Student: The target is acetylglutamate kinase from Bacillota: MDDRMCNIELNNEFRLLWEQHVYWTRIVIMGIAFNLPDLDCSSSRLLRNAPDFAEVFCRYYGRKNANEFGGLIRDHLIIAANLVNAAKIGNIEEASRQECKWYENADDIVCFLNHINPYWSVKKMKAMWYEHLGLTKDEAIAILTTRYCDSVEIFDQIEQEALMMADCFTEGILQQKYN

The starting design is a 72-residue minibinder: NNDNGYTEEELREKRKEVSRYFWKFLDLMMKKKLGPLAKLFPKLLKKQEQVSKKAAERLKKIYKSFIAKQLQ

Co-folded model of the target and the binder:
Amino acid sequence: MDDRMCNIELNNEFRLLWEQHVYWTRIVIMGIAFNLPDLDCSSSRLLRNAPDFAEVFCRYYGRKNANEFGGLIRDHLIIAANLVNAAKIGNIEEASRQECKWYENADDIVCFLNHINPYWSVKKMKAMWYEHLGLTKDEAIAILTTRYCDSVEIFDQIEQEALMMADCFTEGILQQKYN
Amino acid sequence: NNDNGYTEEELREKRKEVSRYFWKFLDLMMKKKLGPLAKLFPKLLKKQEQVSKKAAERLKKIYKSFIAKQLQ
Repeated sequence: MDDRMCNIELNNEFRLLWEQHVYWTRIVIMGIAFNLPDLDCSSSRLLRNAPDFAEVFCRYYGRKNANEFGGLIRDHLIIAANLVNAAKIGNIEEASRQECKWYENADDIVCFLNHINPYWSVKKMKAMWYEHLGLTKDEAIAILTTRYCDSVEIFDQIEQEALMMADCFTEGILQQKYN
Repeated sequence: NNDNGYTEEELREKRKEVSRYFWKFLDLMMKKKLGPLAKLFPKLLKKQEQVSKKAAERLKKIYKSFIAKQLQ
């Protein structure tokens, strides 16, 4: 009984973190695209997502692993912002370089997750992380090319994929805990 | 769909090439250079299909939506 409540709480935590992840990413993308005056503040808020993920991971995997994961997520968020800015200013070579770094970072995240928990298979996690990157890129492109209604439709897909990511995180921890 | 017989290293190199083509395509879209855009799109699409059919379908939707907006 108590384990069921803890499991529900874990899933709620990951779903909130993944919602915050994609929500604040969209806000930062718009801040870059439109030169919004609150960009420094919204960027700082987005970056909190990394230590927030780390705190949940710490409960299951310890401080060293939590800090490693938090660093990987921080890099993921920073590379995304750099990519959007490079795209906005038309720096084709920098945009390409940042996109390559973004996928390398995703590979590192997938490898790390599988290392600490084999129920997070490389094949499944890679597919999910690559989908997350692709959808986020599509959202940014829609905004940068003034296709605003498209960007909102894409965000619905981003949100649904983010909730699947959250459930995958939860399921892997529960599989490892009870098997 | 990435099940096309390429190694991981081959896919990484193809992603890098697709990436350069894609960002040139985006730059042309932002500058509304429709002629050069139309010439680049088939080449980019072919390269994207080699890496990911799902991403290629998204690319088609991006191009179609953008062109439709320009004709409003």

How does it sit?

Tutor: Every structure and outcome here is computed, not measured. On the binder's first helix, Trp23 lies among target residues including Leu83, Ala87 and Ile92, while the binder's Phe22 and Leu26 meet target Ile141. On its third helix, Lys54 and Arg58 form salt bridges with an acidic target patch, Glu131 and Asp138. Each candidate is compared with the parent sequence, the best design so far.

Student: Is the Leu26 to Phe variant going to bind worse?

Tutor: Yes, it is predicted to be worse, so Leu stays. The ring keeps target Ile141 and adds Ala87, Leu144 and Thr145, while binder Arg58 loses touch with target Leu135. These contacts don't readily explain the decline.

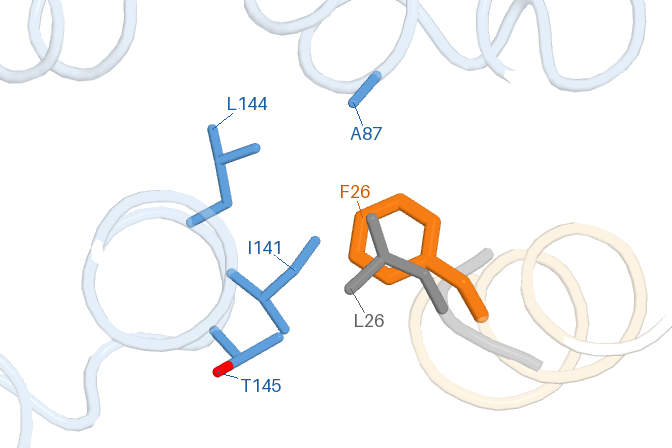
Leu26 to Phe, with the old side chain gray, the new one orange, and target Ala87, Ile141, Leu144 and Thr145 blue. These views use one predicted model apiece and draw its polar contacts as dashes; the text follows the consensus of the predictions, so the two can differ.

Student: Does Met30 to Lys, with Arg58 to Gln, impair binding?

Tutor: Yes, predicted binding is impaired, and neither is kept. On the first helix, Lys30 trades packing against target Lys88 for a hydrogen bond to its backbone. Neutral Gln58 still touches target Asp138 but forms no salt bridges, and hydrogen bonds to target Thr146 and Asp150 vanish elsewhere. Lost charge pairing may contribute, though either substitution could be responsible.

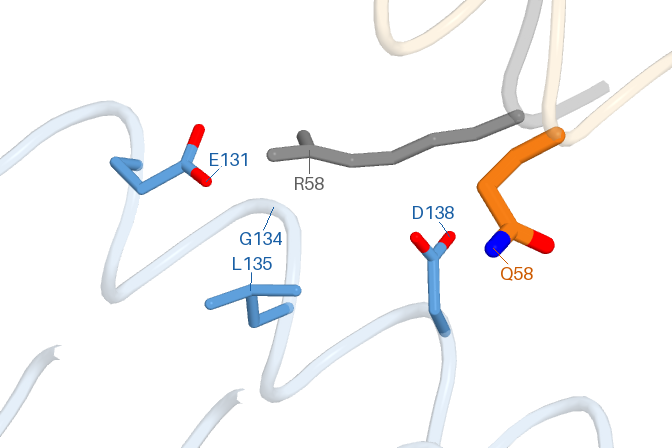
Arg58 to Gln, beside target Glu131, Leu135 and Asp138.

Student: Does Arg20 to Lys, with Ile62 to Met, make the binder stickier?

Tutor: Yes, far stickier in the prediction, and this becomes the parent sequence. Position 20, on the first helix, only grazes target Ile92 and Ser96 either way. On the third helix, Ile62 hardly reaches the target, whereas Met62 rests against its Ile141. Binder Leu26 also gains target Ala87. Flexible, unbranched Met may fit that hydrophobic surface better, but the substitutions' effects aren't separated.

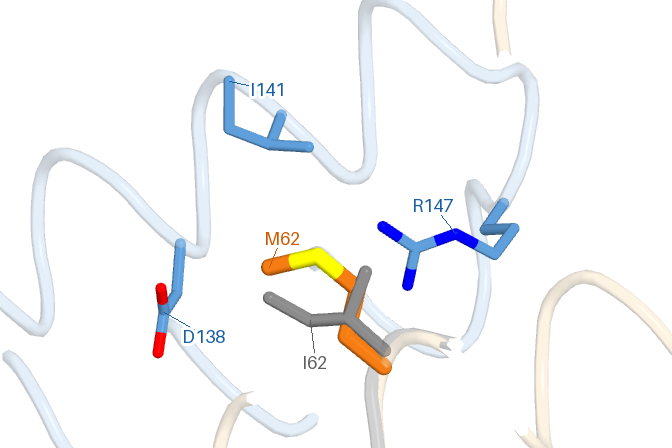
Ile62 to Met, near target Asp138, Ile141 and Arg147.

Student: If we introduce Arg58 to Leu, should we expect improvement?

Tutor: No, expect a steep decline. Short, uncharged Leu gives up the salt bridges to target Glu131 and Asp138, and some first-helix packing goes too. This suggests the acidic patch needs a long, positive partner.

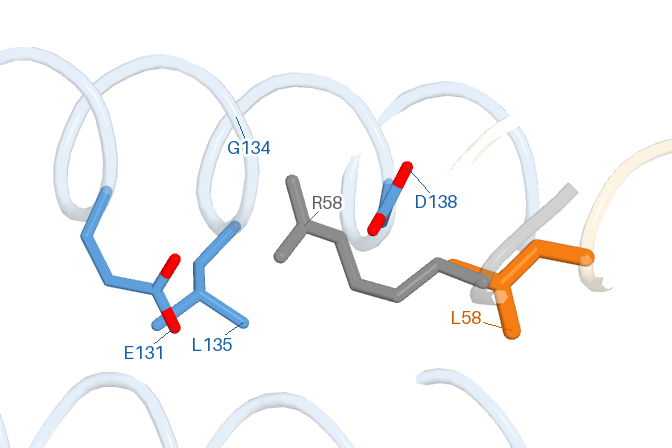
Arg58 to Leu, beside target Glu131, Leu135 and Asp138.

Student: Will a candidate with Phe22 to Leu and Met29 to Pro bind worse?

Tutor: Yes, far worse by prediction. In the parent sequence, Phe22 lies against target Lys137 and Ile141, and Met29 against target Thr145. The candidate can't be placed reliably, so its contacts are unknown. Leu offers less surface and Pro tends to break helices; either might hurt.

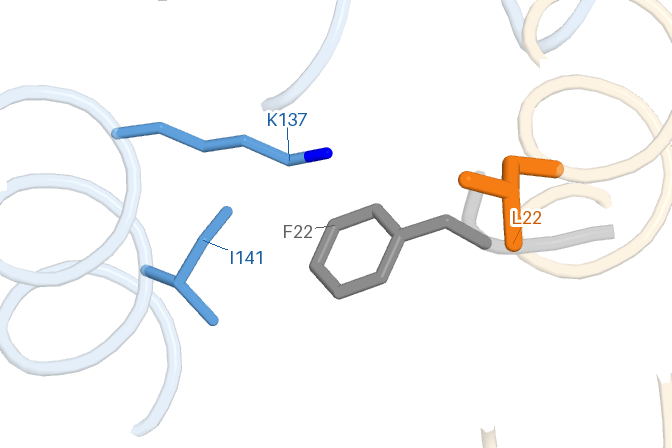
Phe22 to Leu, with the variant laid onto the earlier design's pose near target Lys137 and Ile141.

Student: Does Phe22 to Val alone impair binding?

Tutor: Yes, modelled binding is severely impaired. Val loses target Ile141 and only brushes Lys137. It is probably too short to cover the nonpolar surface that the ring spans.

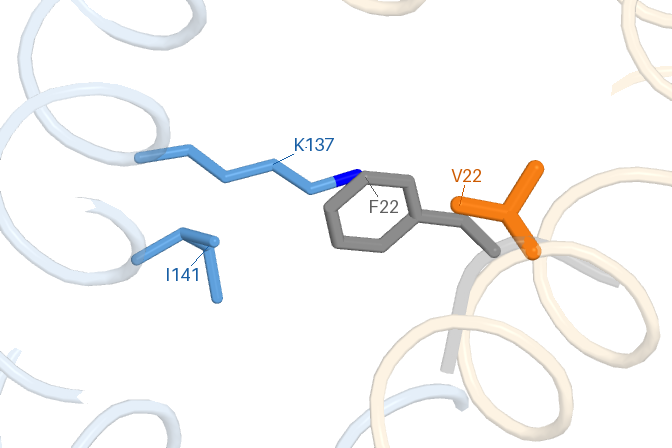
Phe22 to Val, facing target Lys137 and Ile141.

Student: Does Met30 to Gln make the binder stickier?

Tutor: No, it is predicted to be much less sticky. Met30 leans on target Lys88, while the Gln candidate has no dependable placement. Since the two side chains are similar in size, I infer that nonpolar character matters here.

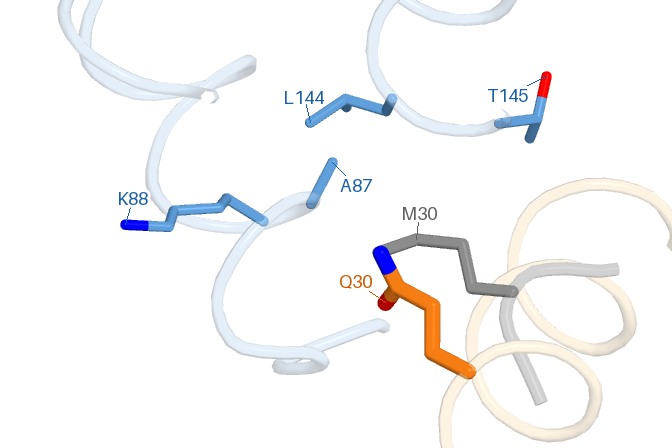
Met30 to Gln, near target Ala87, Lys88, Leu144 and Thr145.

Student: Should we expect improvement from Phe22 to Glu plus Arg58 to Glu?

Tutor: No, expect a large decline. The binding arrangement is uncertain, but one substitution removes the ring beside target Ile141, and the other puts negative charge where Arg pairs with target Glu131 and Asp138. Both plausibly hurt.

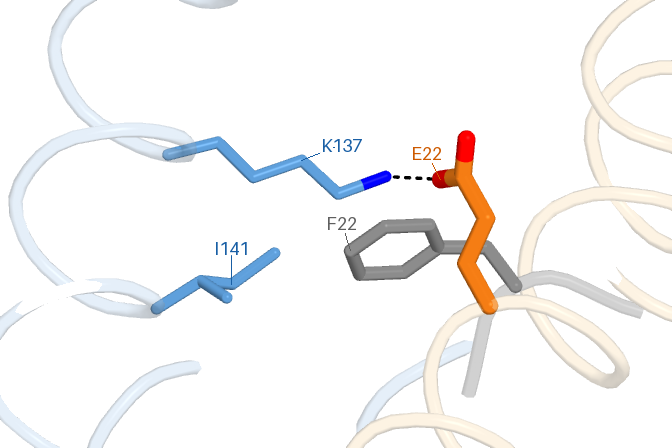
Phe22 to Glu, with target Lys137 and Ile141.

Student: Is Trp23 to Val, with Lys54 to His, going to bind worse?

Tutor: Yes, computed binding is far worse. Trp23 fills a broad pocket and hydrogen-bonds to target Glu99, while Lys54 pairs with target Glu131. No trustworthy pose emerges for the candidate. Val may underfill the pocket, and mostly neutral His may forfeit the salt bridge, but their shares are unknown.

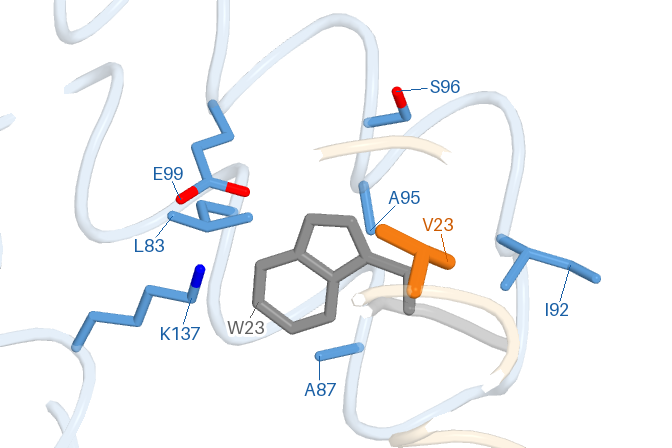
Trp23 to Val, with target Leu83, Ala87, Ile92 and Glu99.

Student: Does Trp23 to Phe impair binding?

Tutor: No, predicted binding is left about intact, and the parent sequence keeps Trp. Phe holds on to target Leu83, Ala87, Ile92, Ala95, Ser96 and Glu99, though it loses Lys137, Ile141 and the hydrogen bond. An aromatic ring filling the pocket seems to matter more than that bond.

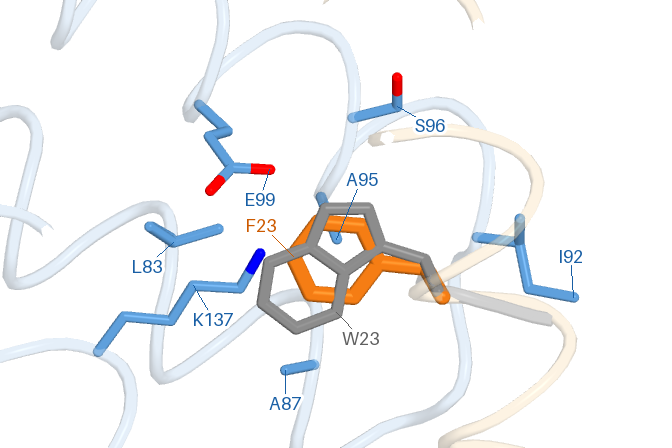
Trp23 to Phe, among target Leu83, Ala87, Ile92 and Glu99.

Student: Do Glu8 to Gln and Phe66 to Thr make the binder stickier?

Tutor: No, less sticky, as modelled. Early in the first helix, Gln8 loses the salt bridge to target Lys126. On the third, Phe66's packing against target Thr145 gives way to a hydrogen bond from Thr66's backbone to target Glu171. The whole binder shifts, making and breaking other contacts, so neither substitution can be singled out.

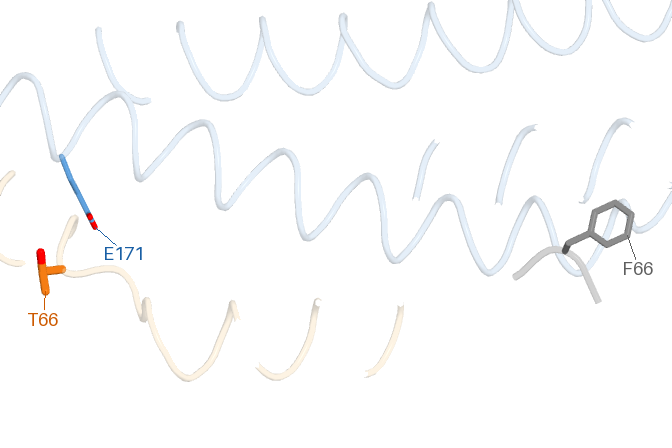
Phe66 to Thr near target Glu171, with the old binder laid onto the new pose.

Student: If we introduce Lys16 to Arg, should the binder improve?

Tutor: No, expect no meaningful change, so Lys stays. Both residues lie against target Cys100 from the first helix. Each is long and positive, which probably makes them interchangeable here.

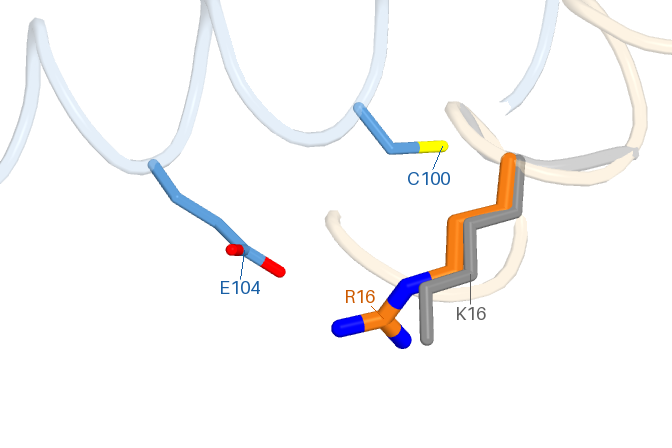
Lys16 to Arg, near target Cys100 and Glu104.

Student: Will the Ser65 to Met candidate bind worse?

Tutor: Yes, the prediction is worse. Ser65, on the third helix, hydrogen-bonds to target Asp150. Met finds no lasting partner, and the first helix loses contacts with target Ala87, Lys88 and Thr145. A small polar group seems better suited beside that carboxylate.

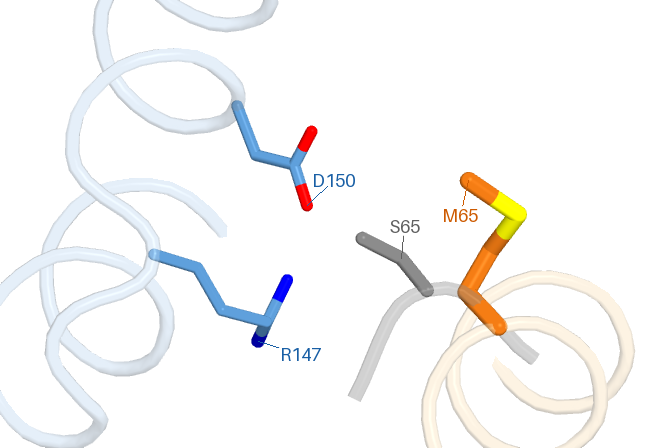
Ser65 to Met, near target Arg147 and Asp150.

Student: Does Phe22 to Leu, with Phe66 to His, impair binding?

Tutor: Yes, predicted binding is greatly impaired. The two Phe rings cover target Lys137, Ile141 and Thr145, but where their replacements sit is uncertain. Reduced hydrophobic packing would fit the other candidates altered at these positions, without showing which substitution matters more.

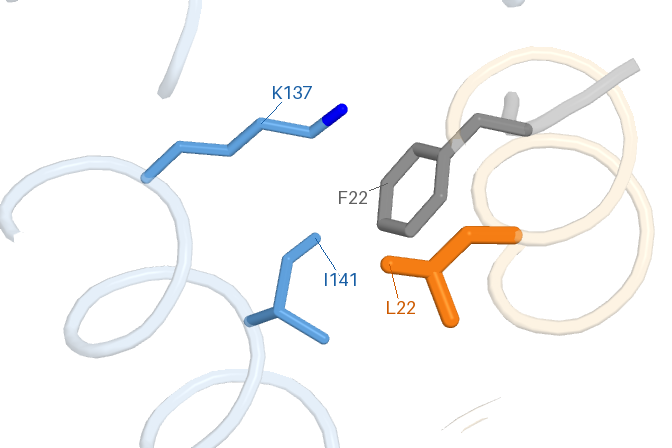
Phe22 to Leu, with target Lys137 and Ile141.

Student: Does Leu26 to Phe make the current parent sequence stickier?

Tutor: Yes, it is predicted to be stickier, and Phe is carried forward. The ring keeps target Ala87 and Ile141 and adds Leu144. Binder Met30 moves from target Lys88 to Leu144 and Thr145, and binder Arg15 gains a hydrogen bond to target Tyr130. The same substitution hurts the starting design, which differs only at positions 20 and 62. Perhaps Met62, which also touches target Ile141, helps the ring fit.

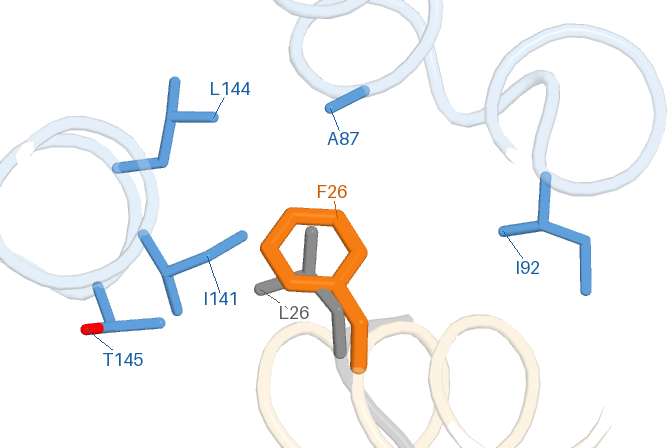
Leu26 to Phe, among target Ala87, Ile92, Ile141, Leu144 and Thr145.

Student: Which design is best overall?

Tutor: The one combining Arg20 to Lys, Leu26 to Phe and Ile62 to Met. It has a confidently modelled interface and is predicted to bind far better than the start: NNDNGYTEEELREKRKEVSKYFWKFFDLMMKKKLGPLAKLFPKLLKKQEQVSKKAAERLKKMYKSFIAKQLQ

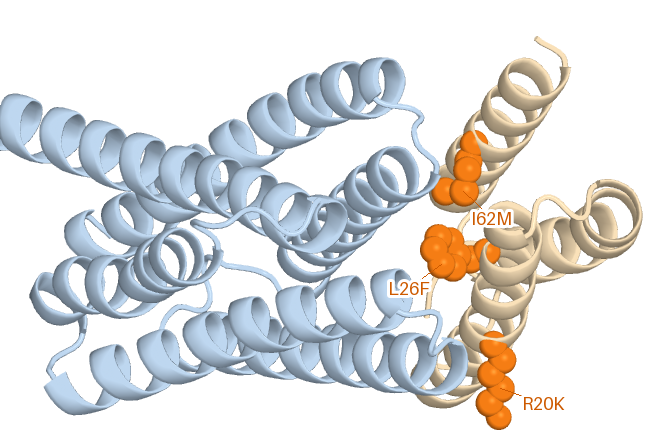
The final complex, with the target pale blue, the binder pale orange, and side chains that differ from the start as orange spheres.

Student: What does this target want from a binder?

Tutor: The predictions favor a hydrophobic centre: Phe at binder position 22, Trp or Phe at 23, Met at 30, and Met at 62 together with Lys20. Phe26 helps with that last pair present and hurts without it. Around the centre, they favor Arg58 facing target Glu131 and Asp138, and small, polar Ser65 facing target Asp150. Binder position 16 accepts Lys or Arg. Keeping the binder's Glu8, Met29, Lys54 and Phe66 looks prudent, though that evidence comes only from paired substitutions.

They argue against shrinking the ring at 22, making 30 polar, removing the positive charge at 58 or putting a bulky nonpolar residue at 65, and less directly against a small residue at 23 or proline within the first helix.